Engineer: The target is a BLUF domain-containing protein from Hyphomicrobiales.

Target sequence: MDLIGLTYVSIRRHKPETDPLEELRRIHQQSVRNNPDLGVTGVLLCTKNHYIQFIEGKEQTTLDLFDKIQKDKAHYNVKLRRSSTLDERQFPDWSMNVVYIQSINQALYGYEDPTSDLNPYHLTSDVLFGLLSAGTKQTLCSQLRVA

Starting antibody Fv: VH: DVQLQESGPSLVKPSQTLSLTCSVTGDIKDVFEMSWIRKFPGNRLEYMGYVLGPKHKDYNPSLKSRISITRDTSKNQYYLDLNSVTTEDTATYYCANDEFDYWGQGTLVTVSA VL: DIVLTQSPATLSVTPGNSVSLSCRASQSVIMFLHWYQQKSHESPRLLIKFLDARASGIPSRFSGSGSGTDFTLSINSVETEDFGMYFCQQDLDNPLTFGGGTKLEIK

In silico complex, binder last:
């Protein structure tokens, strides 16, 4: 069984001409269209300045998708934080759950630190996965608002 | 917990191929990507490259013409082949995971006539 | 390639005193700078990742700081077990590169 999981963190590329929420909507629509055919499931969590994503599926398909993700101009400095083999899917019901949060502290602990927020690069792989799991309790539509 | 261990010959003659194995034990599912790093006499570290899958690998450009990194998931082993070695390839060779928080113990390879 | 220059090459210190080790990058690496310790006959050990985050199990006497191109590893109250080599490493750009190292030795 060639089921693998990949977790990465990246820095969002903020383009002046592009509405950030419109970009997330595009990513969600693209994932709903494409990921069922690929057999890939996962969670994309978007913060103000970062993407955190877990993808899972058959080895070749998942690695090929990760290559495309690394080349996507919506972000840069993509760092693979964990790669593993899996006995079973962790998010089998989601072709790609796309979630926006304003605060990692709020998502993990239920409050915000008004002076600063956690840096995803400083989080452990286990905490990153916990953050992704917490995100799956909310849908993209419930967290996204058109400004 | 994951354990990484390098194995292979400690002496290789110039112009031959250096072949090393990295074996993974413990929580083997927690390791998929593997990198090779070497340390020269004089304490200089050099990143050699990584393998994530058969078509998903990248090498240090300085080595690209003579290096191959591969894996065998059925054996939980990763391999380094370095062709056409010279005495300047004498180094301690390490394997390490994707975040470099697990390292093998290292194996010294001497290239000498 | 991004060149990392560590200074000094050797630093002699009496246990109990504090030291700072310097790493300078040939171009900005933002926060993608990591620190490793390597004692004689041992493998490198990750100390600090992403500029200033201590790796698991690393004592609080180790701290990282800096910005962009200039980075510092600080060791408060050096202990005898801290002597050895220290390396910085960047992973902003390929190939990943290491600094030349600083040897920390007993004065």
């Amino acid at each position: 069984m060639d089921l693998i999981g990949l977790t990465y963190v990246s820095i969002r590329r903020h383009k002046p001409e592009t509405d950030p929420l419109e970009e997330l909507r595009r990513i969600h629509q693209q994932s709903v269209r494409n990921n069922p055919d690929l057999g890939v499931t996962g969670v994309l969590l978007c913060t103000k300045n970062h993407y955190i994503q877990f993808i899972e599926g058959k080895e070749q398909t998942t690695l090929d998708l990760f290559d495309k993700i690394q080349k996507d101009k919506a972000h840069y400095n993509v760092k693979l934080r964990r790669s593993s083999t899996l006995d079973e899917r962790q998010f089998p019901d989601w072709s790609m759950n796309v979630v926006y949060i304003q605060s990692i502290n709020q998502a993990l602990y239920g409050y915000e630190d008004p002076t600063s927020d956690l840096n995803p690069y400083h989080l452990t792989s286990d905490v990153l996965f916990g953050l992704l799991s917490a995100g799956t309790k909310q849908t993209l539509c419930s967290q996204l608002r058109v400004a | 917990d994951v354990q990484l261990q390098e194995s292979g010959p400690s002496l290789v003659k110039p112009s031959q191929t250096l072949s090393l194995t990295c074996s993974v034990t413990g929580d083997i599912k927690d390791v998929f990507e593997m990198s090779w790093i070497r340390k020269f006499p004089g304490n200089r570290l050099e990143y050699m490259g990584y393998v994530l899958g058969p078509k998903h690998k990248d090498y240090n450009p300085s080595l690209k013409s003579r290096i191959s990194i591969t894996r065998d998931t059925s054996k939980n082993q990763y391999y380094l082949d370095l062709n056409s070695v010279t005495t300047e390839d004498t180094a301690t060779y390490y394997c390490a995971n994707d975040e470099f928080d697990y390292w093998g113990q290292g194996t010294l390879v001497t290239v000498s006539a | 390639d991004i060149v990392l220059t560590q200074s000094p090459a050797t630093l002699s210190v009496t246990p109990g005193n504090s030291v700072s080790l310097s790493c300078r990058a040939s171009q900005s690496v933002i926060m993608f700078l990591h620190w490793y310790q390597q004692k004689s006959h041992e493998s490198p050990r990750l100390l600090i990742k992403f500029l200033d985050a201590r790796a698991s199990g690393i004592p609080s006497r180790f701290s990282g700081s800096g910005s962009g191109t200039d980075f510092t590893l600080s060791i408060n109250s050096v202990e005898t077990e801290d002597f050895g080599m220290y390396f910085c490493q960047q992973d902003l750009d390929n190939p990943l590169t290491f600094g030349g190292g600083t040897k920390l030795e007993i004065k």

Analyst: All structures and binding outcomes here are model predictions, not measurements.

Engineer: Numbering each chain sequentially, what does heavy-chain F32Y+K55P do?

Analyst: Predicted binding falls sharply. Phe32 in CDR-H1 lies against the target's Ile4, Glu59, Leu63 and Ser83 to Thr85, while Lys55 only grazes target Gln60. The variant has no reliable placement, so either the added hydroxyl or the rigid proline could be responsible. The starting design remains the template.

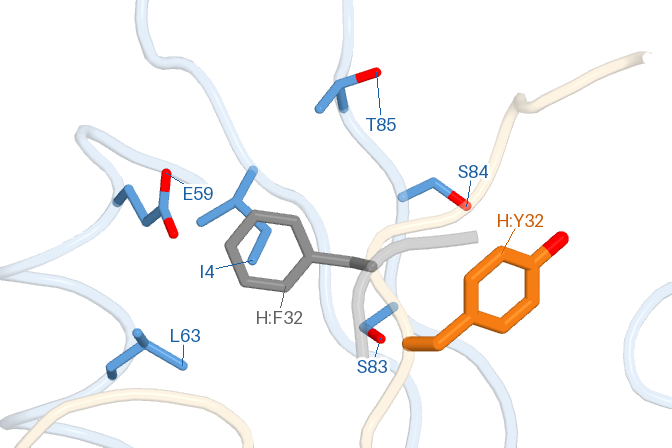
Heavy-chain F32Y beside target Ile4, Glu59, Leu63 and Ser83, with the old side chain gray, the new orange and target residues blue. In every panel, a dashed line is a polar contact in that particular model; only those that persist from model to model count as bonds in the text.

Engineer: And light-chain F32L?

Analyst: It ranks worse. This CDR-L1 phenylalanine touches the target's Ile11, Asn77, Lys79 and Tyr121. Leucine loses Ile11 and Tyr121, probably because it cannot span the patch as the ring does.

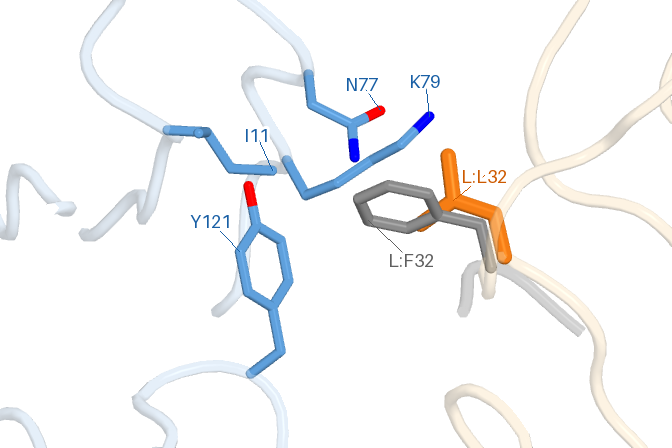
Light-chain F32L with target Ile11, Asn77, Lys79 and Tyr121.

Engineer: What about heavy-chain G53Y?

Analyst: The calculation strongly disfavors it and finds no convincing complex. Gly53 in CDR-H2 just brushes target Glu59 and Leu63, and there may be no room for a ring beside that helix.

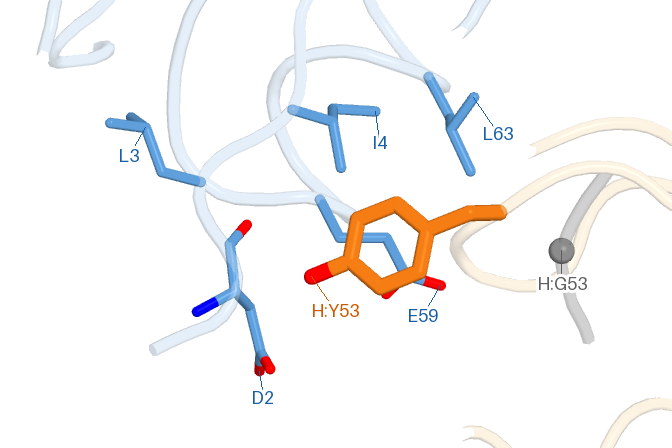
Heavy-chain G53Y overlaid on the template's pose, near target Ile4, Glu59 and Leu63.

Engineer: How does light-chain F32W+D91W fare?

Analyst: Computed binding goes far down, leaving the antibody's position uncertain. In the template, both residues touch target Lys79, and Asp91 hydrogen-bonds to it through its backbone. Two tryptophans may crowd that spot, though this trial cannot separate their effects.

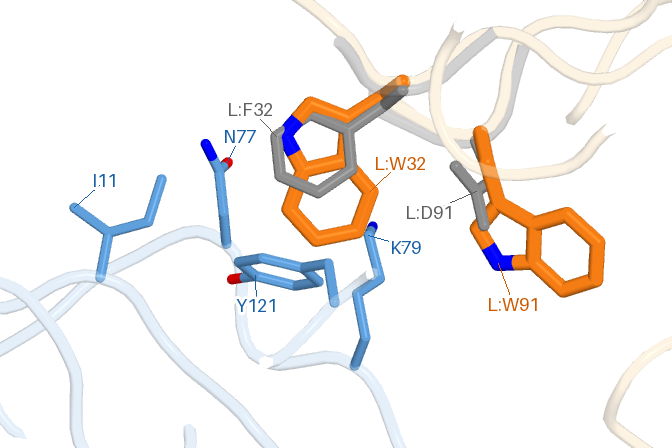
Light-chain F32W+D91W overlaid on the template's pose, with target Ile11, Asn77, Lys79 and Tyr121.

Engineer: What comes of light-chain D52S+L92A?

Analyst: Predicted binding is improved, and this becomes the template. Ser52 gives up the aspartate's hydrogen bond to target His122, while Ala92, like the leucine, hardly reaches target Asn77 and Lys79. These contacts do not explain the gain.

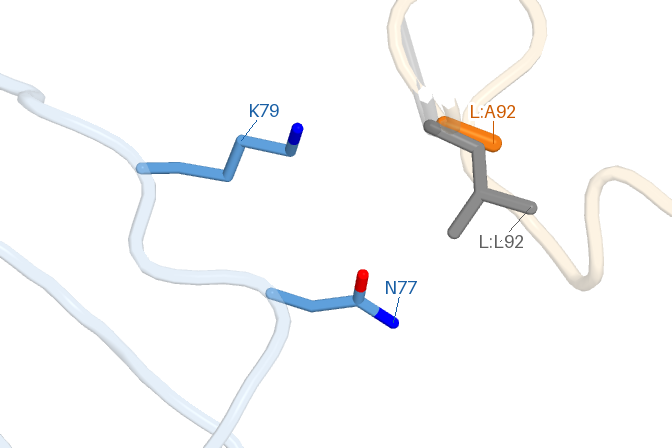
Light-chain L92A near target Asn77 and Lys79.

Engineer: And heavy-chain H56R+D98L?

Analyst: Predicted binding is essentially unchanged, so the template stays. Arg56 still rests on target Leu63 but replaces histidine's hydrogen bonds with salt bridges to target Asp64 and Asp67. Leu98 in CDR-H3 trades hydrogen bonds to target Ser83 for packing along Leu80, Arg81 and Arg82. Elsewhere, heavy-chain Arg71 loses its salt bridge to target Glu59. Gains and losses may cancel.

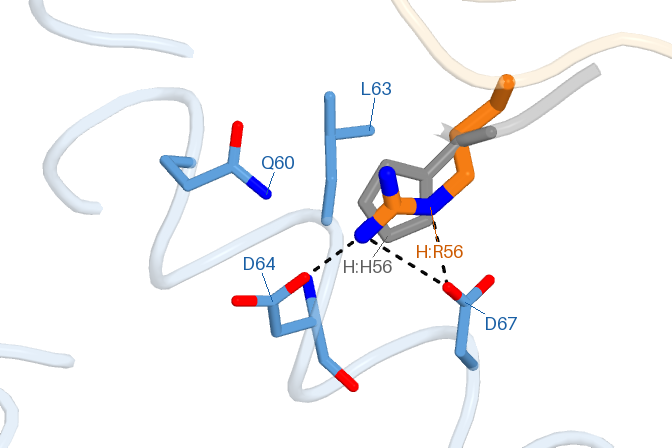
Heavy-chain H56R with target Gln60, Leu63, Asp64 and Asp67.

Engineer: What about heavy-chain L52H + light-chain S52T?

Analyst: It ranks far worse, with no dependable structure. Heavy-chain Leu52 sits on the target's hydrophobic Leu63, Phe66 and Leu80, whereas light-chain Ser52 scarcely meets target His122. A polar histidine on that patch is the likelier cause, but the pair does not prove it.

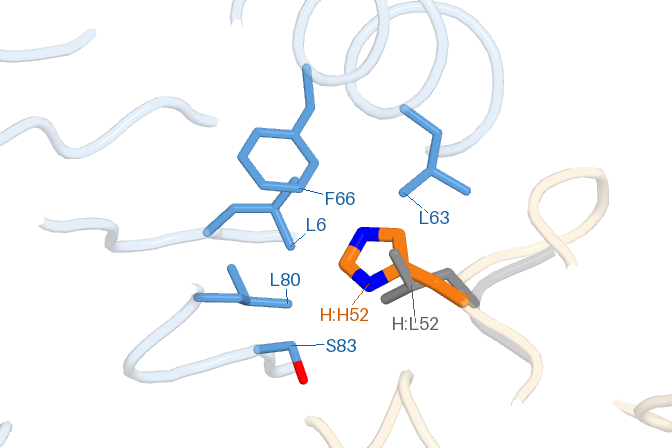
Heavy-chain L52H overlaid on the template's pose, near target Leu63, Phe66 and Leu80.

Engineer: What does heavy-chain H56R do alone?

Analyst: Predicted affinity falls steeply, and no clear binding mode emerges. His56 hydrogen-bonds to target Asp64 and the Leu63 backbone, a fit the longer arginine may not reproduce despite its complementary charge. Since the same mutation is tolerated alongside D98L, that leucine probably compensates.

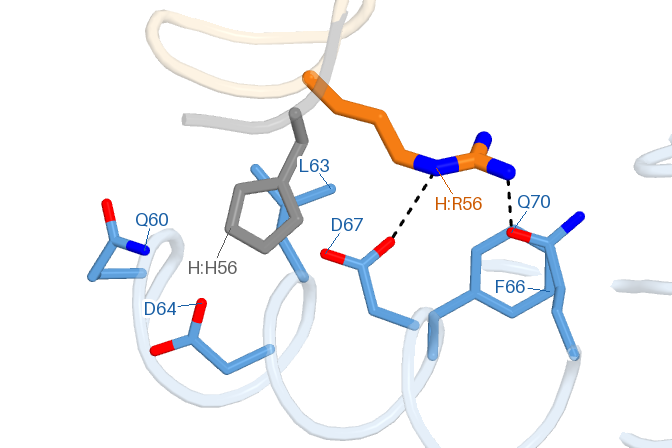
Heavy-chain H56R with target Leu63, Asp64, Phe66, Asp67 and Gln70.

Engineer: And heavy-chain L52I?

Analyst: Predicted binding is greatly reduced, and the variant cannot be placed with confidence. Isoleucine is as hydrophobic as leucine but branches nearer the backbone. With the histidine trial, this suggests that target Leu63, Phe66 and Leu80 select for shape as well as greasiness.

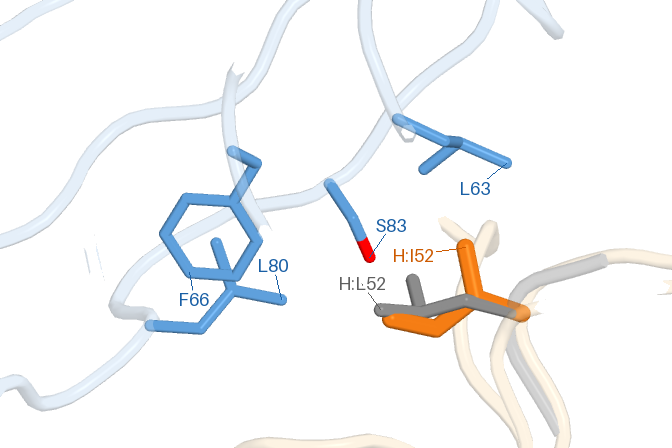
Heavy-chain L52I overlaid on the template's pose, with target Leu63, Phe66, Leu80 and Ser83.

Engineer: How does heavy-chain F32L+D98L fare?

Analyst: Computed binding goes up, and both mutations enter the template. Leu32 packs against only Ile4 and Ser83 on the target, a smaller footprint than the ring's. Leu98 again swaps hydrogen bonds to target Ser83 for contact with Leu80, Arg81 and Arg82, whose side chains all offer nonpolar carbon. The H56R trials hint that Leu98 helps, but neither mutation is isolated here.

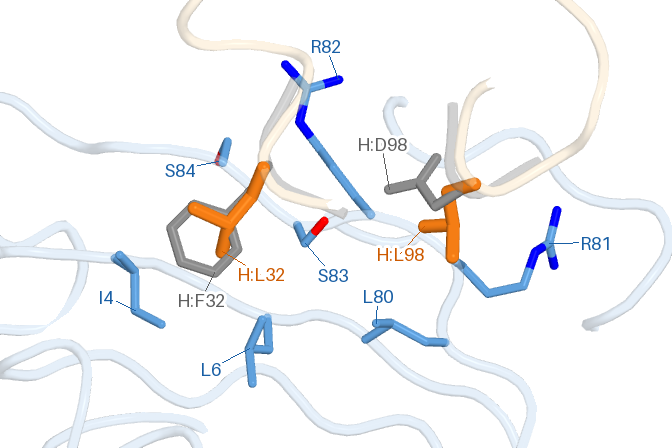
Heavy-chain F32L+D98L with target Ile4 and Leu80 through Ser84.

Engineer: What comes of heavy-chain L98F + light-chain F50W?

Analyst: The pair ranks worse. Phe98 keeps target Leu80 but loses Arg81 and Arg82. Trp50 also leaves target Arg81, although it gains packing on Lys79 and His122 and a hydrogen bond to the Tyr121 backbone. Losing contact with the arginines may outweigh those additions.

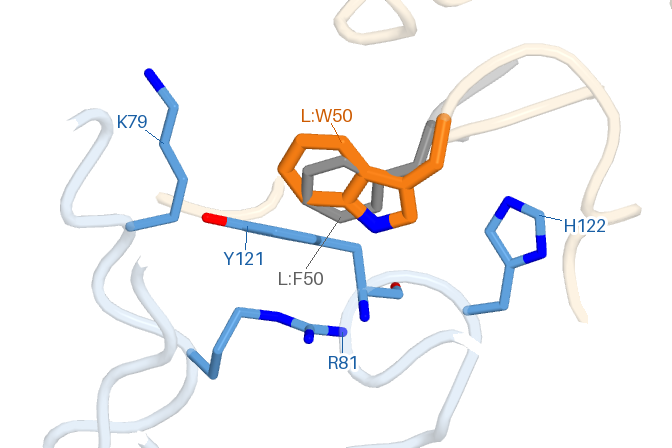
Light-chain F50W with target Lys79, Arg81, Tyr121 and His122.

Engineer: And heavy-chain K29R + light-chain F50L?

Analyst: Predicted affinity falls. Arg29 preserves lysine's backbone hydrogen bond with target Thr85 and salt bridge with Asp87. Leu50 packs against target Tyr121 and His122 but, like tryptophan, misses Arg81. That shared loss suggests phenylalanine suits this position, though both trials include a second mutation.

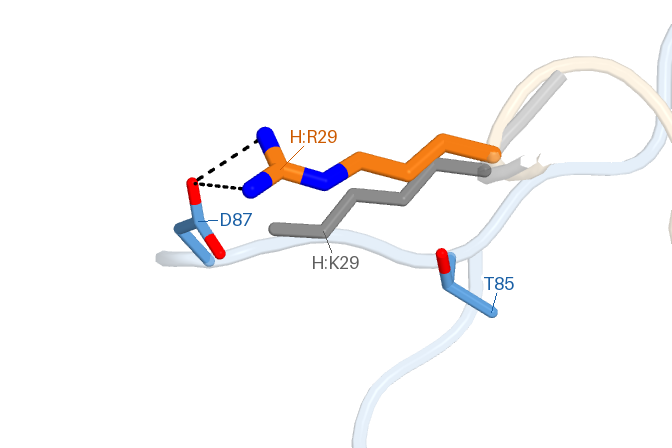
Heavy-chain K29R beside target Thr85 and Asp87.

Engineer: What does heavy-chain P54S do?

Analyst: Computed binding stays about level, so the template keeps proline. Pro54 only skims target Glu59 and Gln60, while serine hydrogen-bonds to Glu59 through both backbone and side chain. Those bonds may merely replace ones made with water.

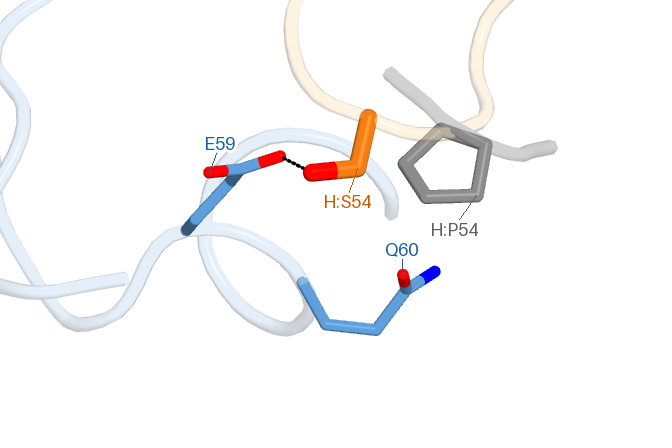
Heavy-chain P54S beside target Glu59 and Gln60.

Engineer: What about light-chain I30D?

Analyst: Predicted affinity rises, and Asp30 joins the template. Isoleucine makes only glancing contact with target Asn77, as aspartate does with Ile11 and Asn77, so the contacts offer no explanation. A polar group may simply suit the rim of the interface.

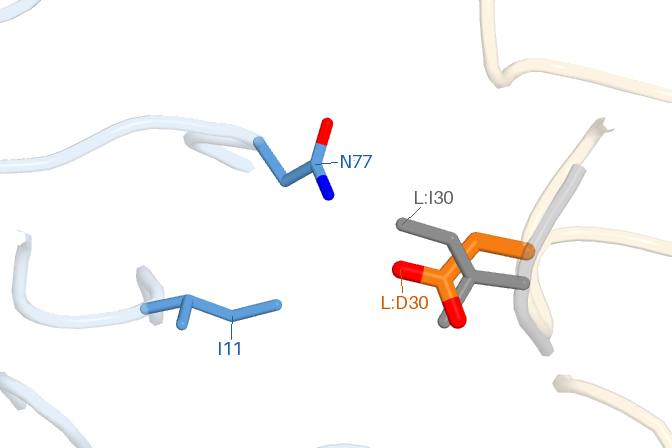
Light-chain I30D near target Ile11 and Asn77.

Engineer: And heavy-chain K29Q+E99Y?

Analyst: It is disfavored by the calculation. Gln29 keeps the backbone bond with target Thr85 but loses the salt bridge to Asp87. Tyr99 still lies against target Arg81 and gains a hydrogen bond to the Leu80 backbone, but cannot pair with the arginine's charge. The lost salt bridges plausibly account for the drop, in unknown shares.

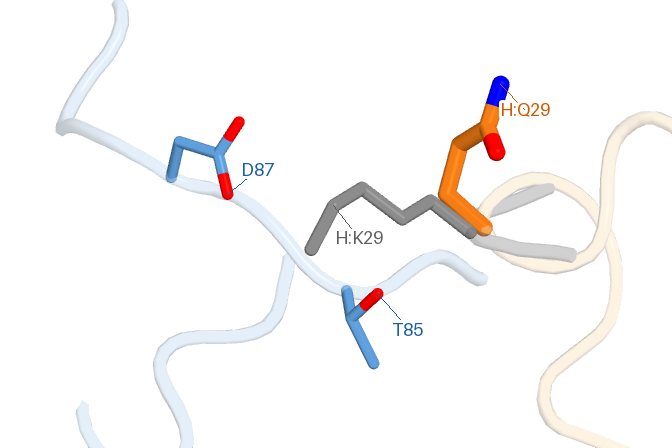
Heavy-chain K29Q beside target Thr85 and Asp87.

Engineer: Which design is best overall?

Analyst: The one carrying heavy-chain F32L+D98L and light-chain I30D+D52S+L92A. It ranks far better than the start, with a confidently predicted interface.

Its sequence: VH: DVQLQESGPSLVKPSQTLSLTCSVTGDIKDVLEMSWIRKFPGNRLEYMGYVLGPKHKDYNPSLKSRISITRDTSKNQYYLDLNSVTTEDTATYYCANLEFDYWGQGTLVTVSA VL: DIVLTQSPATLSVTPGNSVSLSCRASQSVDMFLHWYQQKSHESPRLLIKFLSARASGIPSRFSGSGSGTDFTLSINSVETEDFGMYFCQQDADNPLTFGGGTKLEIK

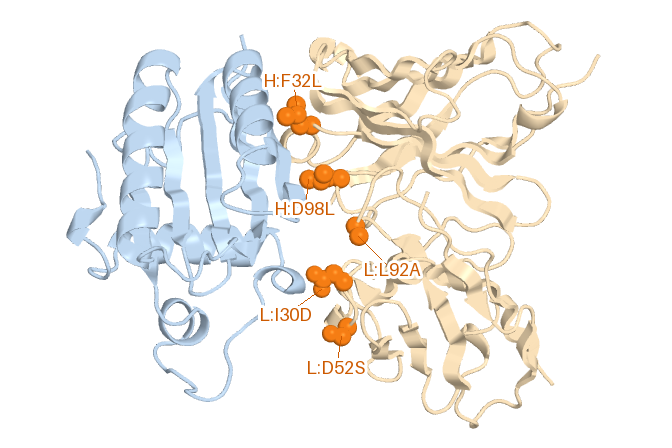
The final complex, with the target pale blue, the binder pale orange and side chains that differ from the start as orange spheres.

Engineer: What does this target want from a binder?

Analyst: The predictions favor close contact along the target strand from Lys79 to Thr85. That means leucines at heavy-chain 32, 52 and 98, flanked by complementary charges: heavy-chain Lys29, Asp30, Arg71 and Glu99 pair with target Asp87, Arg82, Glu59 and Arg81, respectively. Heavy-chain His56 hydrogen-bonds to the target's helical Asp64 and Asp67.

They also favor light-chain Phe32 and Phe50 around target Tyr121, with Phe50 reaching Arg81, and small or polar residues at the peripheral light-chain positions 30, 52 and 92.

They argue against bulk at heavy-chain 53, even a subtle reshaping of heavy-chain Leu52, heavy-chain Arg56 on its own, and shrinking light-chain Phe32. Less certainly, since the evidence comes from paired mutations, they discourage larger rings at packed positions and removing the salt bridges. An extra hydrogen bond alone does not ensure better predicted binding.